User: This site on bacterial dihydrofolate reductase mixes oily surfaces with a pocket acid and a rim rich in basic side chains. How can a 71-residue minibinder cover the hydrophobic parts while satisfying the charges?

The target is MRISAIAAIDQRGVLGKNNTIPWHLPADLKYFKKITLNHAVVMGSKTYASIGKPLPHRTNIILSKNPKYSAEGCLVFSSPKESIDYAKNHGIEEFFVIGGAQIFKAFWPSITKIYLTKIDTIVEGGDTWFPSLGSEWTLTNSDCFTADEKNPYDYCFCEYIKHNG

The starting binder is QPPVLDEEGLDRLERIISEMPGVDAEAFRQYRSSRPVTEDSFDDFLKESVAGSLARALLMDAFDDLAEEQQ

Here is the predicted structure of the unmutated complex.
């Protein structure tokens, strides 16, 4: 089973500002669907609270340390290990960590692939960051696009694989 | 051609929106009454009325499903 992260960031690694995103990029919404559709996605309970419904056609997994937490249509686990064990026991081939920042950090030792949309902008007052990529990460694909009338930023869809040394 | 949601699809999409925190269902009702709802016009609604990227992703996925079901 592969454990992947998927995120979109500005030039400085910012994920968001005040629990919102500072950009609208329909191409990234379509890319997110393409990559995650029919797979498992894992998120924190605060991230789930921002949408209130499961993402369609995906196994939705929520991490919460509150033993009474539940969400209709979702699986709830108290730790990354429990969610990973469930995924392995149910034949899940790829498991997508979708945020927030604390969830990326919690899964970081287990993540071996990153789908990263790099958006050519600088967010003023960003308050949430994607983890820094060290030398153990290798860029294996970069697909770049210029702004258009619907997507008002230049952006690249990047893929990174963690090498085992 | 991009699909236009029929009235059943619009009703179902509105119900989804009404169940989501931070998304203004009345804004959607006004939007659907003033123009055909296509992928492009719904994307404009998301841009103007939905603050979170995950909420936008969910709603575009829902739009895609509804549009596909009516074809």
């Amino acid at each position: 089973m592969r454990i992947s992260a998927i995120a979109a960031i500005d030039q400085r690694g910012v994920l968001g500002k005040n629990n919102t995103i500072p950009w609208h990029l329909p191409a990234d919404l379509k890319y997110f669907k393409k990559i995650t559709l029919n797979h498992a996605v894992v998120m924190g309970s605060k991230t789930y609270a921002s949408i209130g419904k499961p993402l369609p056609h995906r196994t939705n997994i929520i991490l919460s340390k509150n033993p009474k937490y539940s969400a209709e249509g979702c699986l709830v686990f108290s730790s990354p290990k429990e969610s990973i064990d469930y995924a392995k026991n149910h034949g899940i081939e790829e498991f997508f960590v979708i945020g927030g920042a604390q969830i990326f950090k919690a899964f970081w030792p287990s993540i071996t692939k990153i789908y990263l949309t790099k958006i050519d902008t600088i967010v003023e007052g960003g308050d949430t960051w994607f983890p820094s990529l060290g030398s153990e990460w290798t860029l294996t694909n970069s697909d770049c696009f210029t702004a258009d009338e619907k997507n008002p930023y230049d952006y690249c869809f990047c893929e990174y694989i963690k090498h085992n040394g | 051609q991009p699909p236009v949601l029929d009235e059943e699809g619009l009703d179902r999409l509105e119900r989804i929106i009404s169940e989501m925190p931070g998304v203004d269902a009345e804004a959607f009702r006004q939007y659907r009454s003033s123009r055909p709802v296509t992928e492009d016009s719904f994307d404009d609604f998301l841009k103007e009325s939905v603050a979170g990227s995950l909420a936008r992703a969910l709603l575009m996925d829902a739009f895609d499903d509804l549009a596909e079901e009516q074809q």

Advisor: It relies largely on helix 4, whose Leu54, Ala57 and Leu58 cover a patch formed by target Phe32, Ile51, Leu55 and Ile98. Around them, binder acids pair with target lysines and an arginine. All structures and binding effects here are computed, and would take experiments to confirm.

User: What do the binder replacements D43H and R56Q do?

Advisor: They are predicted to improve binding, making this mutant the current lead. In helix 3, His43 keeps the aspartate's contacts with target His24 and Pro26 and adds a backbone hydrogen bond to His24. In helix 4, Gln56 loses arginine's bond to the target Trp23 backbone but still bonds to His24, which binder Leu46 now touches too. Enclosing that histidine more fully may explain the gain.

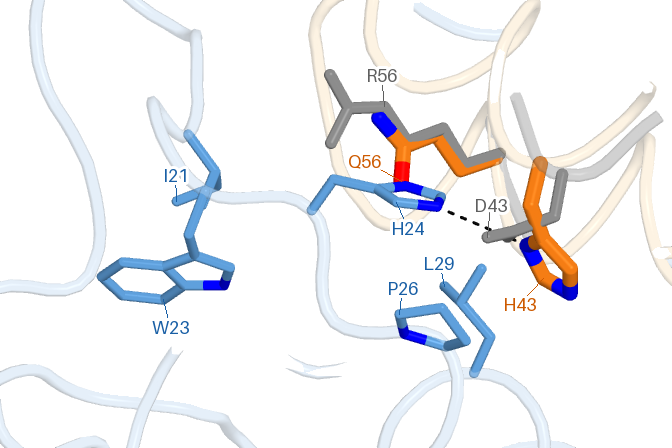
R56Q and D43H near target Trp23, His24 and Pro26, with old side chains gray, new ones orange and target residues blue. In every panel, a dashed line is a polar contact in that particular model; the description keeps to bonds found in a majority of the models.

User: What about adding K47A and A51K?

Advisor: This mutant is predicted to bind more tightly, and both replacements carry forward. Ala47 in helix 3 still rests against target His24. Loop residue Lys51 keeps alanine's contact with target Thr20 and gains a backbone-to-backbone hydrogen bond with Ile21, which plausibly steadies the loop.

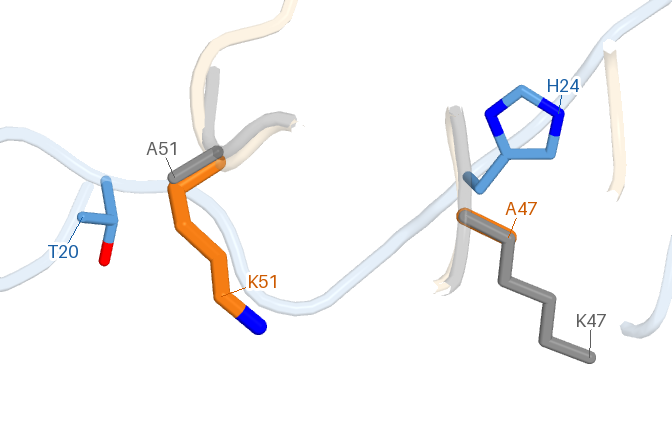
A51K and K47A beside target Thr20 and His24.

User: And A55L with D64E, both in helix 4?

Advisor: The pair is predicted to impair binding, so the current lead stays. Binder Leu55 presses on target Ile51, which alanine only grazed, and Glu64 preserves the salt bridge to target Lys33. However, binder Ile16 and Met20 each lose a contact and Lys51 loses its backbone bond, suggesting that added bulk shifts the fit.

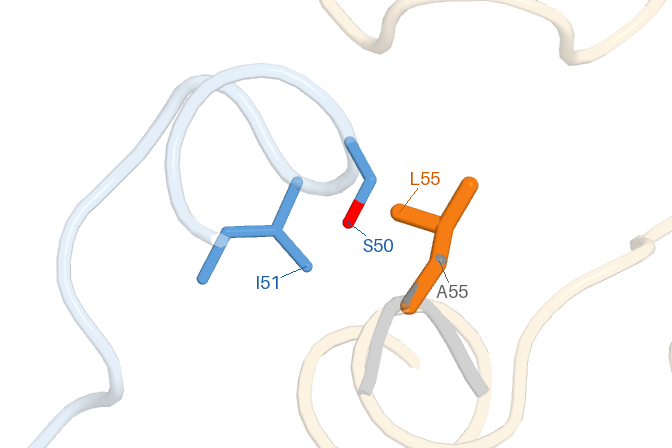
A55L beside target Ser50 and Ile51.

User: How do D64V and D65W fare?

Advisor: They are predicted to destabilize the complex greatly. These helix 4 aspartates supplied a salt bridge to target Lys33 and a hydrogen bond to His57. Hydrophobic side chains may suit that polar edge poorly, but no reliable bound structure emerges to show how.

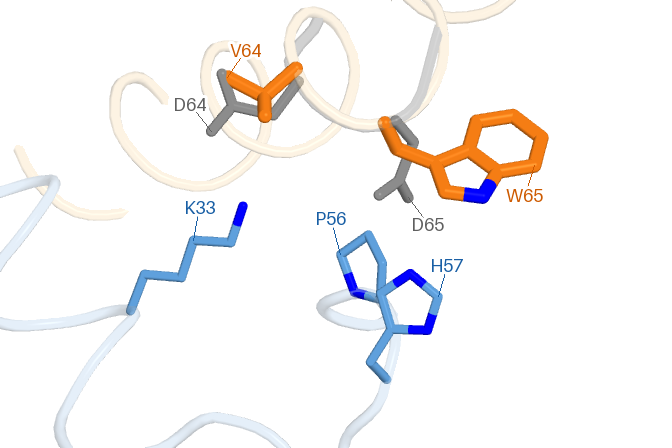
D65W and D64V laid onto the earlier design's pose, near target Lys33, Pro56 and His57.

User: What happens with L46E and D64N?

Advisor: Much weaker binding is predicted. Glu46 in helix 3 still meets target His24, but binder His43 loses a hydrogen bond to it, and Asn64 gives up the salt bridge to target Lys33. Putting a charge where leucine packed may be costly, though the two effects cannot be separated.

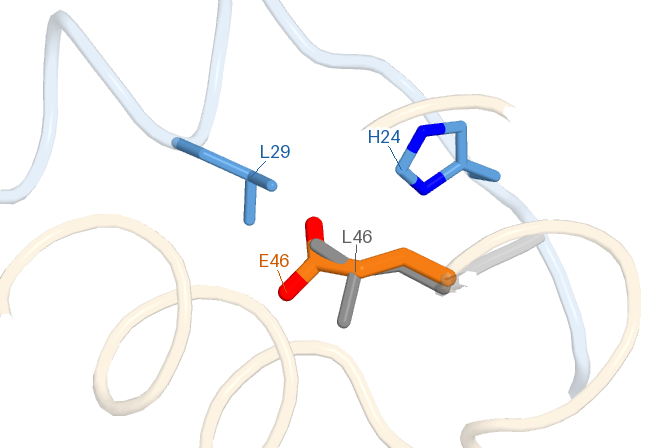
L46E near target His24 and Leu29.

User: Suppose I16R, L46I, L54I and D64A come together?

Advisor: They are predicted to impair binding severely, leaving the binder's placement uncertain. In the current lead, Ile16 touches target Lys53, Leu46 touches His24, Leu54 meets Phe32 and Ile98, and Asp64 pairs with Lys33. With so many regions altered, no single replacement can take the blame.

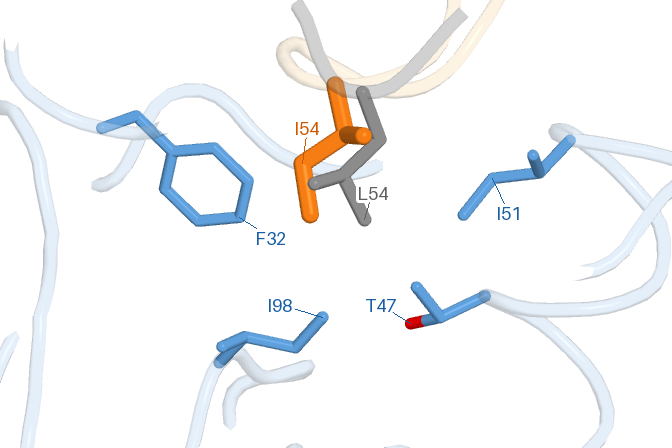
L54I among target Phe32, Thr47, Ile51 and Ile98.

User: What about E19N and L58F?

Advisor: This mutant is predicted to bind far more weakly. Phe58 extends leucine's contacts to target Pro54 and Pro56, but Asn19 in helix 1 loses the salt bridge to target Lys53. Binder Ile16 and Met20 also leave that lysine, and the wider aromatic contact apparently cannot compensate.

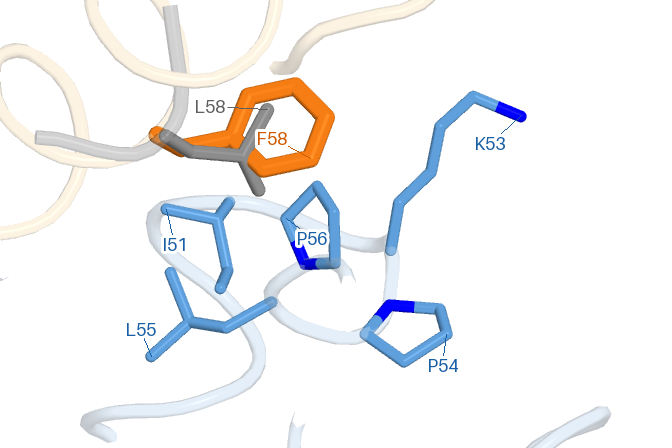
L58F against target Ile51, Lys53, Pro54, Leu55 and Pro56.

User: What is the effect of I16K, S53Q, D61E and D65E?

Advisor: The set is predicted to destabilize the complex. Lys16 and Gln53 keep their positions' contacts with target Lys53 and Ile21. Glu61 still pairs with target Arg58 but leaves Pro56, Glu65 loses the hydrogen bond to target His57, and binder Asp64 parts from target Lys33. The longer acids may fit this rim less well.

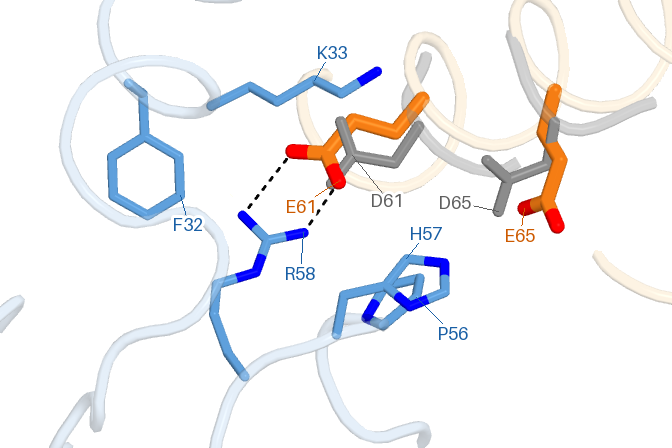
D61E and D65E near target Lys33, Pro56, His57 and Arg58.

User: And P21H with A57M?

Advisor: The prediction is a strongly destabilized complex. Loop residue His21 keeps proline's contacts and adds hydrogen bonds to the target backbone at Ala49 and Ile51. Met57 reaches target Leu29 as well as Phe32, while binder Leu54 loses Phe32. Crowding there, or losing proline's rigidity, could outweigh the new bonds.

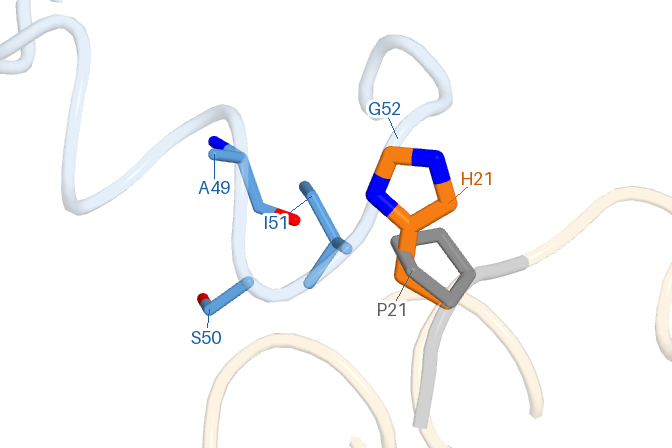
P21H near target Ala49, Ile51 and Gly52.

User: What comes of H43Q, S53R, L58V and D61Q?

Advisor: Predicted binding is about unchanged, so none is kept. Where Ser53 touched target Ile21, arginine reaches from helix 4 to Ala7, Ala8 and Phe32 and pairs with the pocket acid, Asp28. Gln43 keeps the hydrogen bonds to target His24. Meanwhile, Val58 loses target Ile51 and Lys53, and Gln61 loses the salt bridge to target Arg58. Gains and losses may cancel.

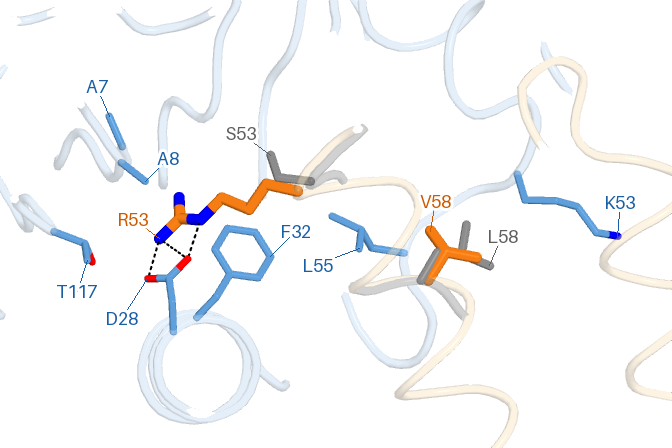
S53R and L58V with target Ala7, Ala8, Asp28 and Leu55.

User: How about K51I and D65V?

Advisor: These are predicted to impair binding sharply. The binder's new Ile51 scarcely reaches target Thr20 and loses the backbone bond to Ile21, while Val65 forfeits the hydrogen bond to target His57. Both side chains branch close to the backbone, which may distort the loop and helix.

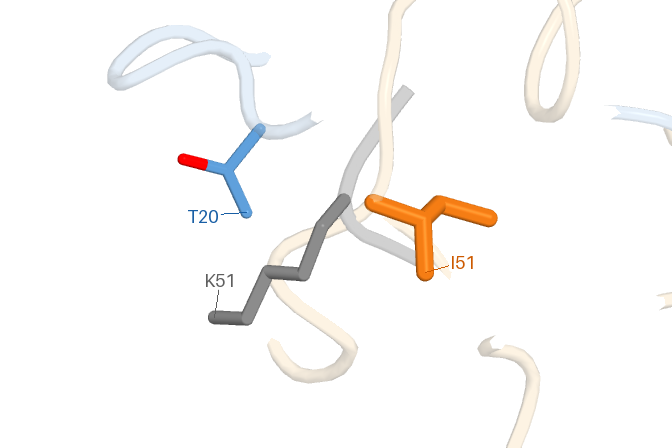
K51I beside target Thr20.

User: What do I16V, P21A, S53I and Q56G do?

Advisor: Together they are predicted to destabilize the complex substantially. Val16 and Ile53 retain their positions' contacts, and Ala21 trades proline's packing for a backbone bond to target Ile51. Gly56 loses target His24 and nearly loses Leu29. Removing a proline and putting glycine in a helix may also loosen the binder.

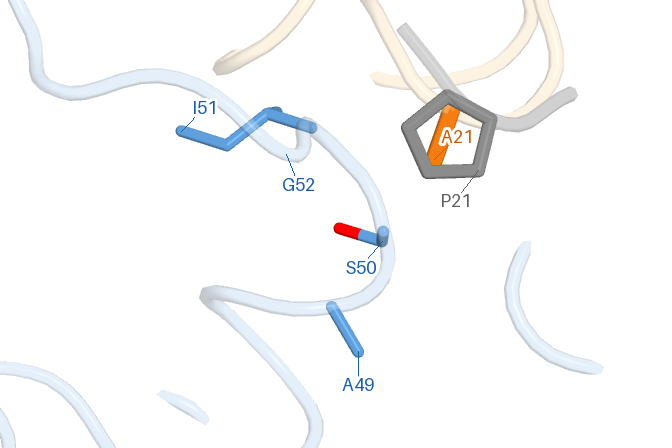
P21A near target Ser50, Ile51 and Gly52.

User: And V4A, I16V, G52N and S53R?

Advisor: Tighter binding is predicted, and all four enter the current lead. Arg53 exchanges serine's contact with target Ile21 for Ala7, Ala8 and a salt bridge to Asp28. Loop residue Asn52 hydrogen-bonds to target Ser50, whereas glycine only brushed Ile21. Val16 still touches target Lys53, and position 4 makes no lasting contact. The new polar pairings probably help, though neither is isolated.

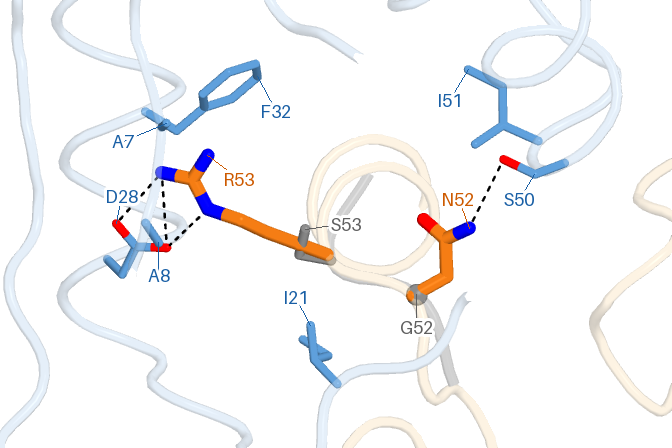
S53R and G52N with target Ala7, Ala8, Asp28 and Ser50.

User: What follows from G22N, L58V, D61Q and A67L?

Advisor: Predicted binding hardly moves, and the current lead stands. Loop residue Asn22 gains a bond to the target Ser50 backbone, while the smaller Val58 retains only target Leu55. Gln61 turns the salt bridge with target Arg58 into a hydrogen bond, and position 67 stays off the interface.

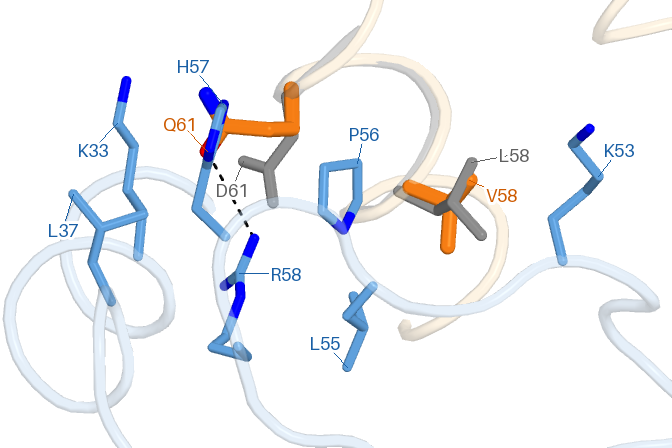
D61Q and L58V near target Leu55, Pro56 and Arg58.

User: What about Q56S and D64N?

Advisor: The complex is predicted to be about as stable, and neither is adopted. Ser56 keeps target Leu29 but loses His24. Asn64 loses the salt bridge to target Lys33, yet binder Asp61 takes it up. That backup, absent when D64N accompanies L46E, may explain the tolerance.

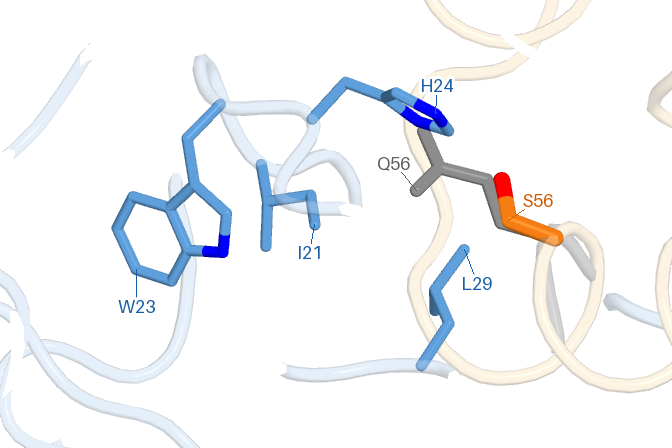
Q56S near target His24 and Leu29.

User: How do E19A and L54P fare?

Advisor: The mutant is predicted to bind much more weakly. Ala19 cannot form the salt bridge to target Lys53, and binder Pro54 touches target Thr47 and Ile51 instead of Phe32 and Ile98. Proline lacks leucine's reach and may also disturb helix 4.

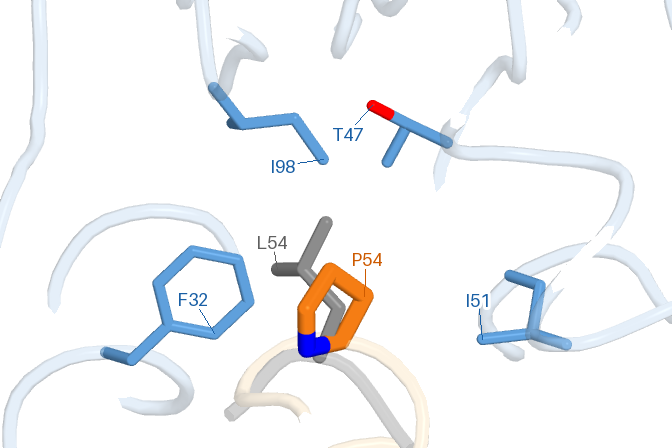
L54P among target Phe32, Thr47, Ile51 and Ile98.

User: And R53F with D61W?

Advisor: They are predicted to impair binding. Phe53 lies against target Ile21, Asp28, Leu29 and Phe32, and Trp61 spreads onto target Phe32 and Leu55. The salt bridges to target Asp28, Arg58 and Lys33 all disappear, so aromatic packing seems a poor exchange for charge pairing here.

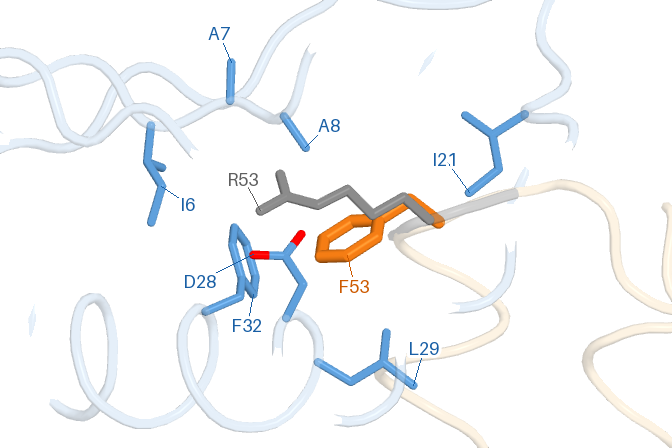
R53F among target Ile21, Asp28, Leu29 and Phe32.

User: What happens with P21L, A47Y, A55I and Q56L?

Advisor: They are predicted to destabilize the complex severely. In the current lead, Pro21 and Ala55 sit by target Ile51, while Ala47 and Gln56 meet target His24. Larger side chains may crowd both spots, and leucine cannot make glutamine's hydrogen bond, but the modelled arrangement is too uncertain to establish a cause.

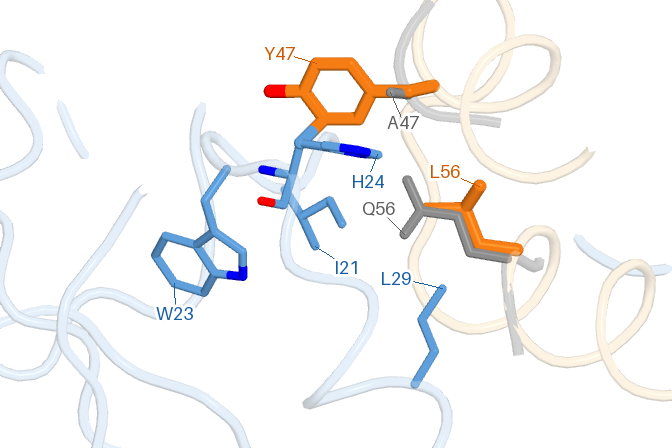
Q56L and A47Y near target Trp23, His24 and Leu29.

User: Which design is best overall?

Advisor: The current lead, carrying V4A, I16V, D43H, K47A, A51K, G52N, S53R and R56Q, is predicted to bind far more tightly than the start, with a confidently modelled interface.

Its sequence is QPPALDEEGLDRLERVISEMPGVDAEAFRQYRSSRPVTEDSFHDFLAESVKNRLAQALLMDAFDDLAEEQQ

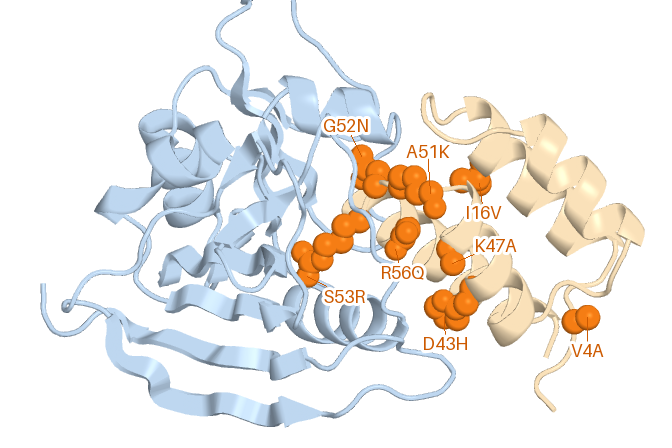
The final complex, with the target pale blue, the binder pale orange and changed side chains as orange spheres.

User: What does this target want from a binder?

Advisor: The predictions favor a closely fitted hydrophobic center, with binder Leu54, Ala57 and Leu58 covering target Phe32, Ile98, Ile51 and Leu55. Beside it, they favor a long, positive Arg53 reaching target Asp28. Binder His43, Leu46, Ala47 and Gln56 surround target His24 with hydrogen bonds and packing, while binder Pro21, Lys51 and Asn52 secure the loops.

At the rim, they favor acids at binder positions 19, 61 and 64, facing target Lys53, Arg58 and Lys33, and Asp65 bonding to target His57. Amides at 61 or 64, valine at 58 and serine at 56 are tolerated in some combinations. The predictions argue against extra bulk in the center, hydrophobic replacements for rim acids, and proline or glycine in helix 4, though each preference is inferred from replacements made in groups.